# Tuning an antibody Fv against an excisionase

The target was an excisionase from Pseudomonadota: MKNDYSIKNEVPAQSTLLSTRYVRLKLFSELTGYSVKALQRKIEDGIWREGQEYLRGPDGRILVDVLGYDKWVQS

The starting antibody Fv was: VH: QVQLVQSGAEVKKPGSSVKVSCKASGYTFTDYHMHWVRQAPGQGLEWMGWIDPEDGETQYNEKFKGRVTITADKSTSTAYMELSSLRSEDTAVYYCARLHPIRGYWGQGTTVTVSS VL: DIQMTQSPSSLSASVGDRVTITCKASQNIYFFFAWYQQKPGKAPKSLISSADRLQSGVPSRFSGSGSGTDFTLTISSLQPEDFATYFCQQFGSSSHTFGQGTKVEIK

Structure prediction before any mutation:
Amino acid sequence: MKNDYSIKNEVPAQSTLLSTRYVRLKLFSELTGYSVKALQRKIEDGIWREGQEYLRGPDGRILVDVLGYDKWVQS
Amino acid sequence: QVQLVQSGAEVKKPGSSVKVSCKASGYTFTDYHMHWVRQAPGQGLEWMGWIDPEDGETQYNEKFKGRVTITADKSTSTAYMELSSLRSEDTAVYYCARLHPIRGYWGQGTTVTVSS
Amino acid sequence: DIQMTQSPSSLSASVGDRVTITCKASQNIYFFFAWYQQKPGKAPKSLISSADRLQSGVPSRFSGSGSGTDFTLTISSLQPEDFATYFCQQFGSSSHTFGQGTKVEIK
């Protein structure tokens, strides 16, 4: 893993690091340059799978797992 | 293969506007943001903004204070960048780029010279 | 905004030298990071994506390392075609930024 100091283990008091690993779809679009629709199609078409490249947060929204994404790019 | 082909060089007077085009081919135009980046002579790269061609949403670098407008035409797979109220310090090479953590693709650049 | 500090701003080297260029981000950007090469009069060219992923067609003498805030580009044995300016870029925020560049010149 490129981020071996266990991003999940570096939780500040504000829990900022945990939200950084799991990124809302819109922000992921802005960071990577995928259009939001292109990302939505990956989910809808089953190219990305829950528990692998994304998951639903406690509020029901899609969260992209940046580590899962990186693994997917390598496949 | 991905290609980004830009319009030709421009010479402009201070206070005028310039509009640069960038025609994309070799990929689904609406699947990726298109970015604009400029480079003044002897200087580094400066990000100007992006557009999502699917819905026309944009984000701009605050430095340009509303002088930049980025648009896209899905039917021609062409993005545009317009910079208004030109100043001599806007003299630069302007690039369109499909910037992405997997791979970036760049247009050939458009030289814009602002002089009286 | 995330500031990218690139060092050195320039260096002189001979063919065959090992060259190391660094970029430091003002905050953690994970592997959302790329290196570009630019020759005079040409557009930038992608070298390395995701901090360490060599782009196709790029010679294996180029390598990238690092994650988080500290990133390094290494050219193991400099060749004549490698004299160029190198830029880093961050993808850790929606307001993208580049390092100021490192010019690699012939000694």

The site centred on target residues Lys26 to Arg41, with a helix carrying Val66, Asp70 and Val73 alongside. VH covered the Gly33–Tyr34–Ser35 loop and formed salt bridges to Lys26 and Arg41, while aromatic side chains from VL lay against Leu31 and Val66.

Antibody residues are labelled VH or VL and numbered sequentially along each chain; all others belong to the target. Every structure and binding change here was computed, with nothing measured at the bench. Each mutant was compared with its parent, the best design up to that point.

## 1. VH Pro101 and VL Ser93

With asparagine in place of VH Pro101 and lysine in place of VL Ser93, the Fv was predicted to bind better, and it became the parent. Proline, which has no backbone NH, had only rested against Thr32. In a shifted pose, asparagine added a backbone hydrogen bond there and a hydrogen bond to Tyr69. The lysine formed a salt bridge with Glu30, where serine had only grazed Leu31. Either change could have helped.

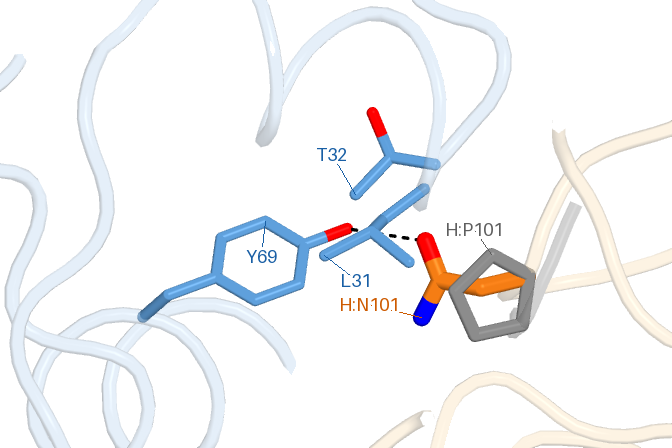
Asparagine (orange) in place of VH Pro101 (gray), with target Leu31, Thr32 and Tyr69 (blue). Only one of the repeated predictions is pictured each time, with dashes for its possible hydrogen bonds; the text follows the consensus of the predictions, so the two can differ.

## 2. VH Asp31, VH Asn101 and VL Arg53

Threonine in place of VH Asp31, tryptophan in place of VH Asn101 and threonine in place of VL Arg53 were strongly disfavored by the calculation. No reliable pose emerged. Threonine could not reproduce the aspartate's salt bridge to Arg41, tryptophan may have crowded Thr32 and Tyr69, and the arginine had lain against Gln74, but the blame could not be divided.

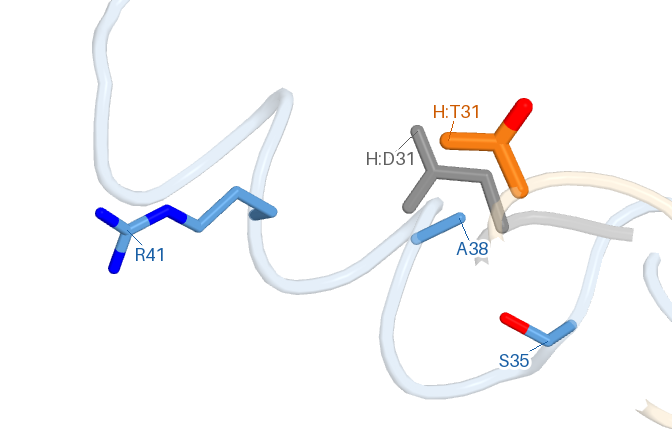
Threonine in place of VH Asp31, with target Ser35, Ala38 and Arg41.

## 3. VL Phe91

Asparagine in place of VL Phe91 made the Fv more likely to bind, by the model, and was kept. Like phenylalanine, it packed against Leu31, but it also hydrogen-bonded to the backbone of Thr32. A small amide probably suited this exposed backbone better than a nonpolar ring.

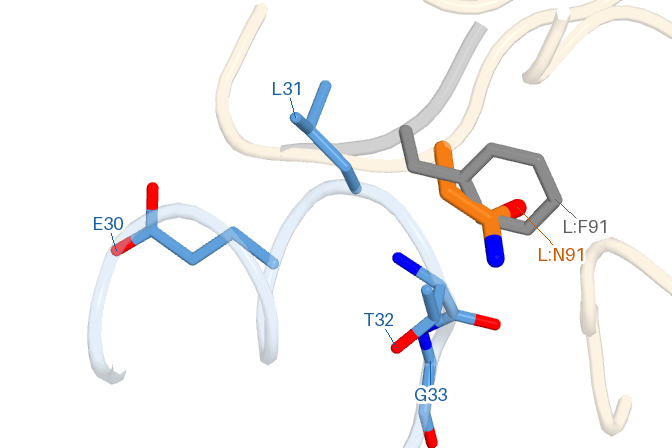
Asparagine in place of VL Phe91, with target Glu30 through Gly33.

## 4. VH Tyr32 and VL Tyr30

A mutant with threonine in place of VH Tyr32 and aspartate in place of VL Tyr30 was predicted to bind far worse, and could not be placed with confidence. The VH ring had packed against Tyr34. The VL ring had spanned Thr20, Val23, Leu31 and Val66, a largely nonpolar surface that would poorly suit a short, charged side chain.

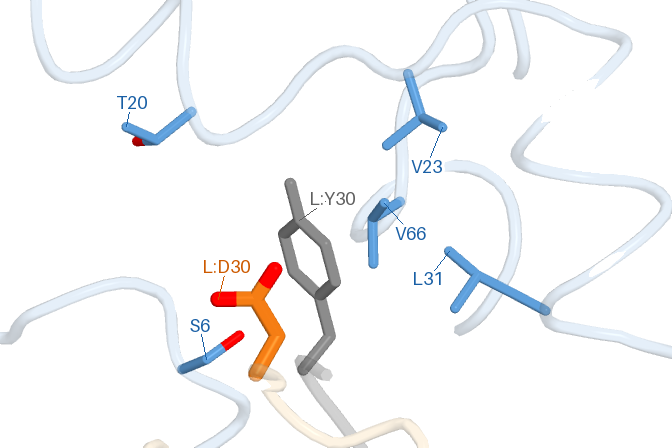
Aspartate in place of VL Tyr30, overlaid on the parent's pose, with target Thr20, Val23, Leu31 and Val66.

## 5. VH His100

Tyrosine in place of VH His100 left the Fv much less likely to bind, by the model. Histidine had fitted along Thr32, Gly33 and Tyr34, hydrogen-bonding to the Thr32 backbone. Tyrosine only packed against Thr32, the pose moved, and VH Asn101 lost hold of Tyr69. The larger ring apparently could not match histidine's fit or polar contact.

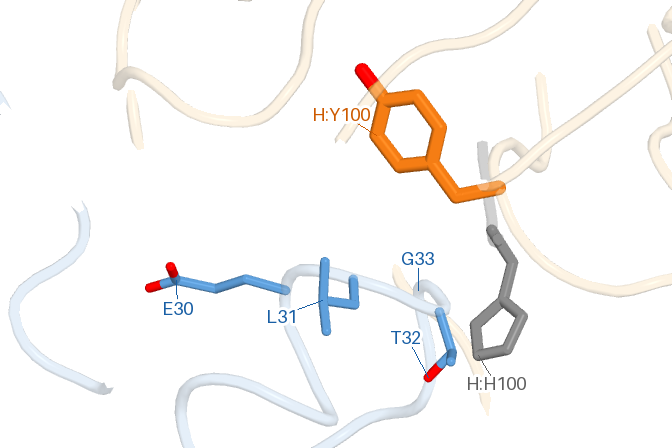
Tyrosine in place of VH His100, with target Glu30 through Gly33.

## 6. VH Glu54, VL Asn28 and VL His96

The next mutant had serine in place of VH Glu54, tyrosine in place of VL Asn28 and leucine in place of VL His96. It was favored by the calculation, and all three changes were carried forward.

The direct contacts explained little. Serine touched Lys37 as glutamate had, tyrosine only brushed Leu18, and VL position 96 had no stable contact before or after. Nearby, VH His33 and VL Ser94 gained contacts with Glu30, and VL Lys93 settled against Leu27, though VL Asn91 lost its bond to Thr32. The benefit may have been indirect.

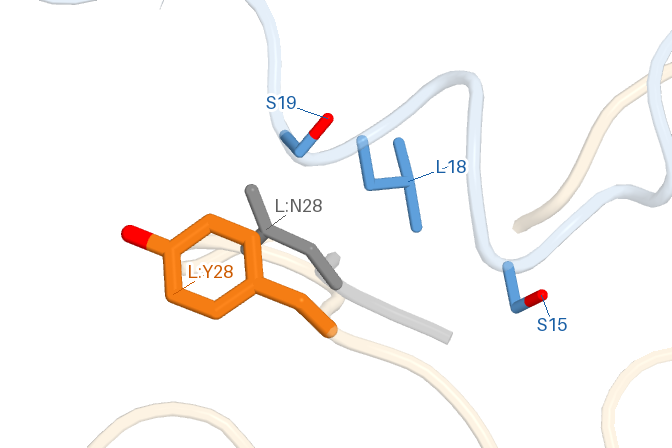
Tyrosine in place of VL Asn28, with target Ser15, Leu18 and Ser19.

## 7. VL Tyr28

Tryptophan in place of VL Tyr28 left predicted binding about the same, so the parent stayed. The pose shifted, trading a glancing contact with Leu18 for one with Glu10. Neither ring seemed to find a pocket.

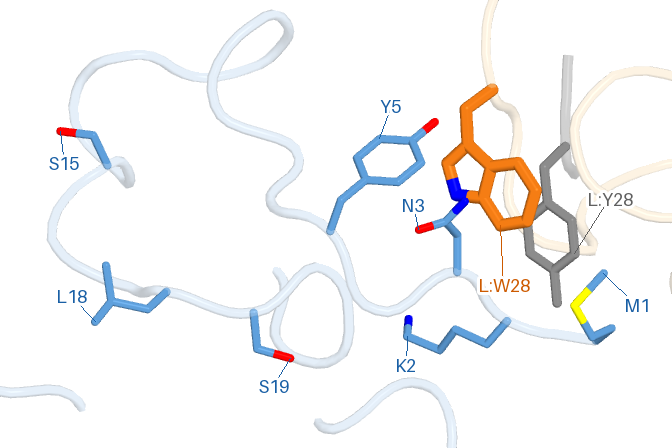
Tryptophan in place of VL Tyr28, with target residues including Lys2, Tyr5, Ser15 and Leu18.

## 8. VH Trp50, VH Asn101 and VL Phe31

Histidine in place of VH Trp50, phenylalanine in place of VH Asn101 and arginine in place of VL Phe31 gave an Fv predicted to bind much worse. Histidine lost tryptophan's packing on Glu30, and phenylalanine could not hydrogen-bond to Tyr69. The arginine paired with Asp70, but the old ring's packing on Val66 disappeared, as did VL Arg53's own salt bridge to Asp70. One ion pair had merely replaced another.

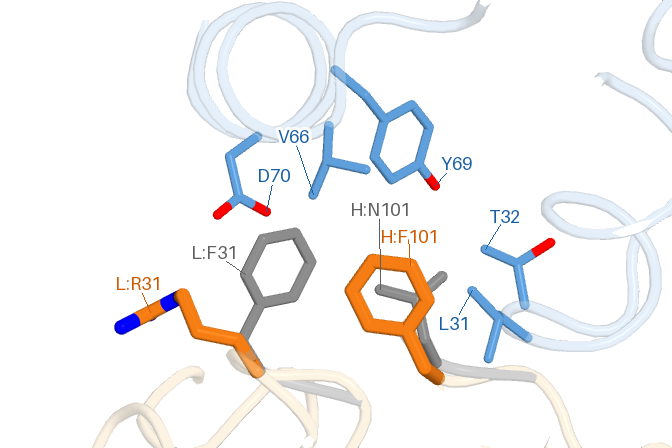
Phenylalanine in place of VH Asn101 and arginine in place of VL Phe31, with target Leu31, Thr32, Val66, Tyr69 and Asp70.

## 9. VH Ser54, VH Asn101 and VL Lys93

Combining glutamate in place of VH Ser54, glycine in place of VH Asn101 and serine in place of VL Lys93 was heavily disfavored by the calculation. Glutamate still touched Lys37. Glycine kept the backbone bond to Thr32 but had no side chain to reach Tyr69, and serine lost the lysine's contact with Leu27. As the pose shifted, VH His100 stopped packing on Thr32 and Gly33, suggesting a loosened core.

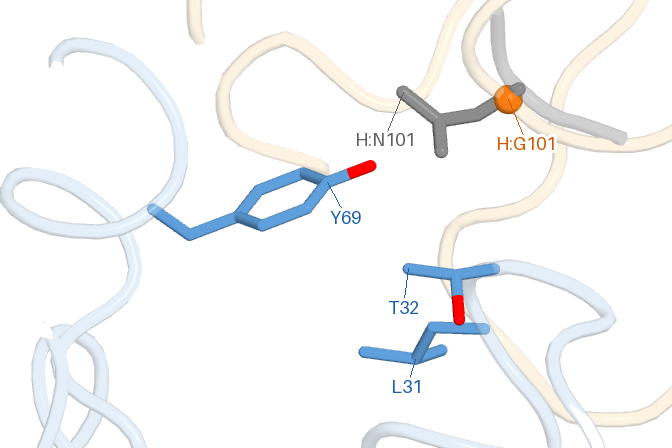
Glycine in place of VH Asn101, with target Leu31, Thr32 and Tyr69.

## 10. VH Ser54

Asparagine in place of VH Ser54 made no clear difference to predicted binding and was not kept. Both small polar side chains simply rested against Lys37.

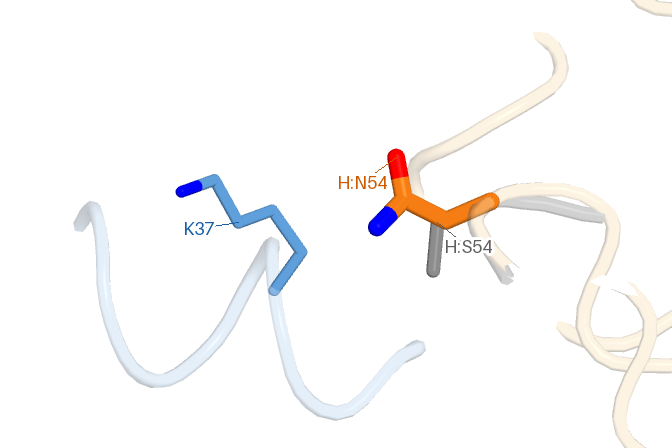
Asparagine in place of VH Ser54, with target Lys37.

## 11. VH Asp52 and VL Ile29

With valine in place of VH Asp52 and tyrosine in place of VL Ile29, the Fv was far less likely to bind, by the model. Valine scarcely reached Ser35, against which aspartate had packed. Tyrosine met Leu31, whereas isoleucine had no steady target contact, but the pose moved and VL Tyr30 came off Thr20 and Val66. The isoleucine may have been supporting its loop from within.

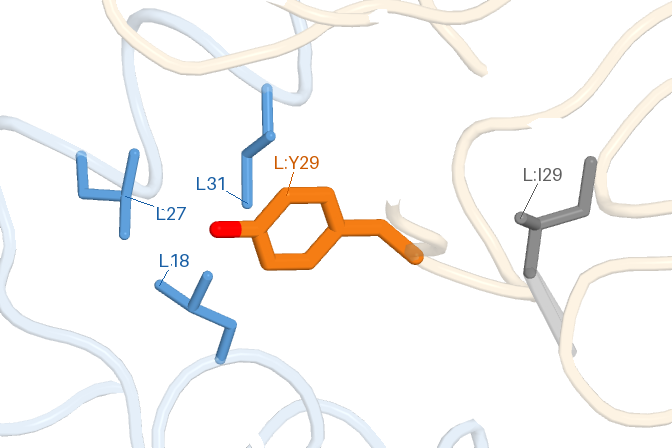
Tyrosine in place of VL Ile29, with target Leu18, Leu27 and Leu31.

## 12. VH Ser54

The calculation was indifferent to alanine in place of VH Ser54, and serine stayed. In a shifted pose, alanine only skimmed Ser35 and Lys37, so serine's closer contact with Lys37 probably contributed little.

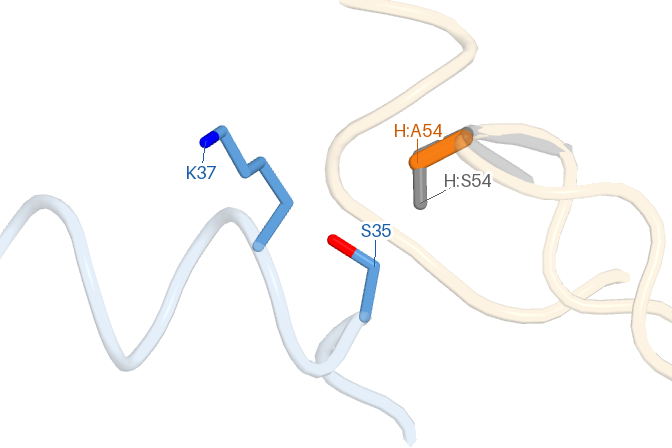
Alanine in place of VH Ser54, with target Ser35 and Lys37.

## 13. VL Ser94

Arginine in place of VL Ser94 was predicted to bind about as well as the parent, which was retained. Both residues hydrogen-bonded to Glu30 through their backbone, and the added positive charge found no salt bridge.

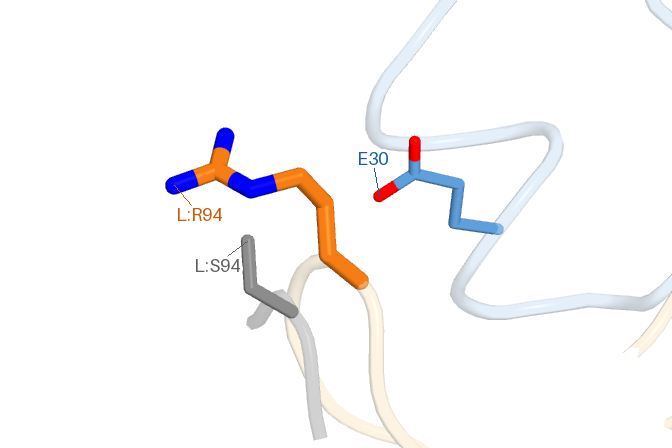
Arginine in place of VL Ser94, with target Glu30.

## 14. VH Asn101, VL Lys93 and VL Ser95

Tyrosine in place of VH Asn101, phenylalanine in place of VL Lys93 and glutamine in place of VL Ser95 were together predicted to bind far worse. The contacts did not show why. Tyrosine kept asparagine's interactions with Thr32 and Tyr69, phenylalanine still packed on Leu27, and VL position 95 remained without a stable contact. Added bulk or the lost charge may have mattered.

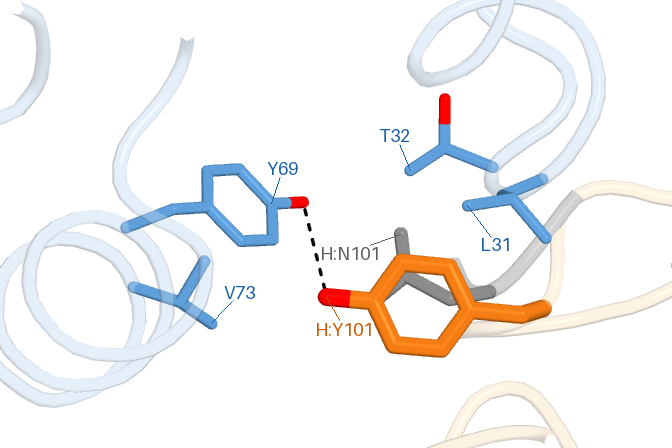
Tyrosine in place of VH Asn101, with target Leu31, Thr32, Tyr69 and Val73.

## 15. VH Tyr32 and VL Phe31

Aspartate in place of VH Tyr32 and threonine in place of VL Phe31 made binding less likely, by the model. Aspartate only grazed the loop where tyrosine had packed against Tyr34, and threonine lost the ring's contacts with Val66 and Asp70. The pose shifted and VL Arg53's salt bridge broke. The shorter side chains probably covered too little surface.

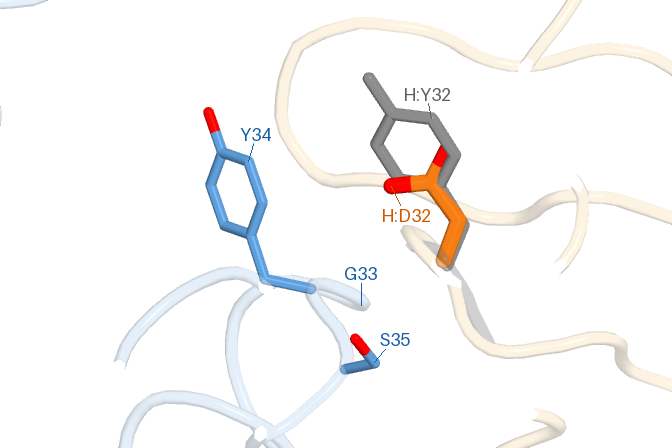
Aspartate in place of VH Tyr32, with target Gly33, Tyr34 and Ser35.

## The best design

Mutant 6 finished best and was predicted to bind far better than the starting Fv. It had gained VH Ser54 and Asn101, and VL Tyr28, Asn91, Lys93 and Leu96.

Its sequence was: VH: QVQLVQSGAEVKKPGSSVKVSCKASGYTFTDYHMHWVRQAPGQGLEWMGWIDPSDGETQYNEKFKGRVTITADKSTSTAYMELSSLRSEDTAVYYCARLHNIRGYWGQGTTVTVSS VL: DIQMTQSPSSLSASVGDRVTITCKASQYIYFFFAWYQQKPGKAPKSLISSADRLQSGVPSRFSGSGSGTDFTLTISSLQPEDFATYFCQQNGKSSLTFGQGTKVEIK

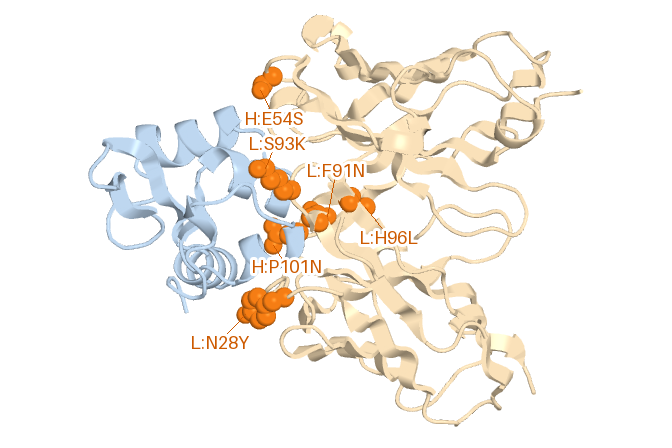
The final complex, with the target in pale blue, the Fv in pale orange and the changed side chains as orange spheres.

## What this target wants

The predictions favored compact polar side chains against the target's Leu31–Tyr34 stretch. VH His100 hydrogen-bonded to the Thr32 backbone, and VL Asn91 ended up bonded to that of Leu31; both did better than larger rings in single changes. VH Asn101 linked Thr32 and Tyr69, and every replacement was disfavored, though always alongside other changes.

Around that core, the favored designs kept aromatic cover: VH Tyr32 on Tyr34, VH Trp50 on Glu30, and VL Tyr30, Phe31 and Phe32 around Val66. They also kept salt bridges from VH Asp31 to Arg41, VH Glu57 to Lys26 and VL Arg53 to Asp70. These preferences were less certain, since none was tested alone.

VH position 54 and VL positions 28 and 94 tolerated the single changes tried. Elsewhere, the predictions argued against crowding the Thr32 loop, stripping away the surrounding rings, or giving up packing for a new charge.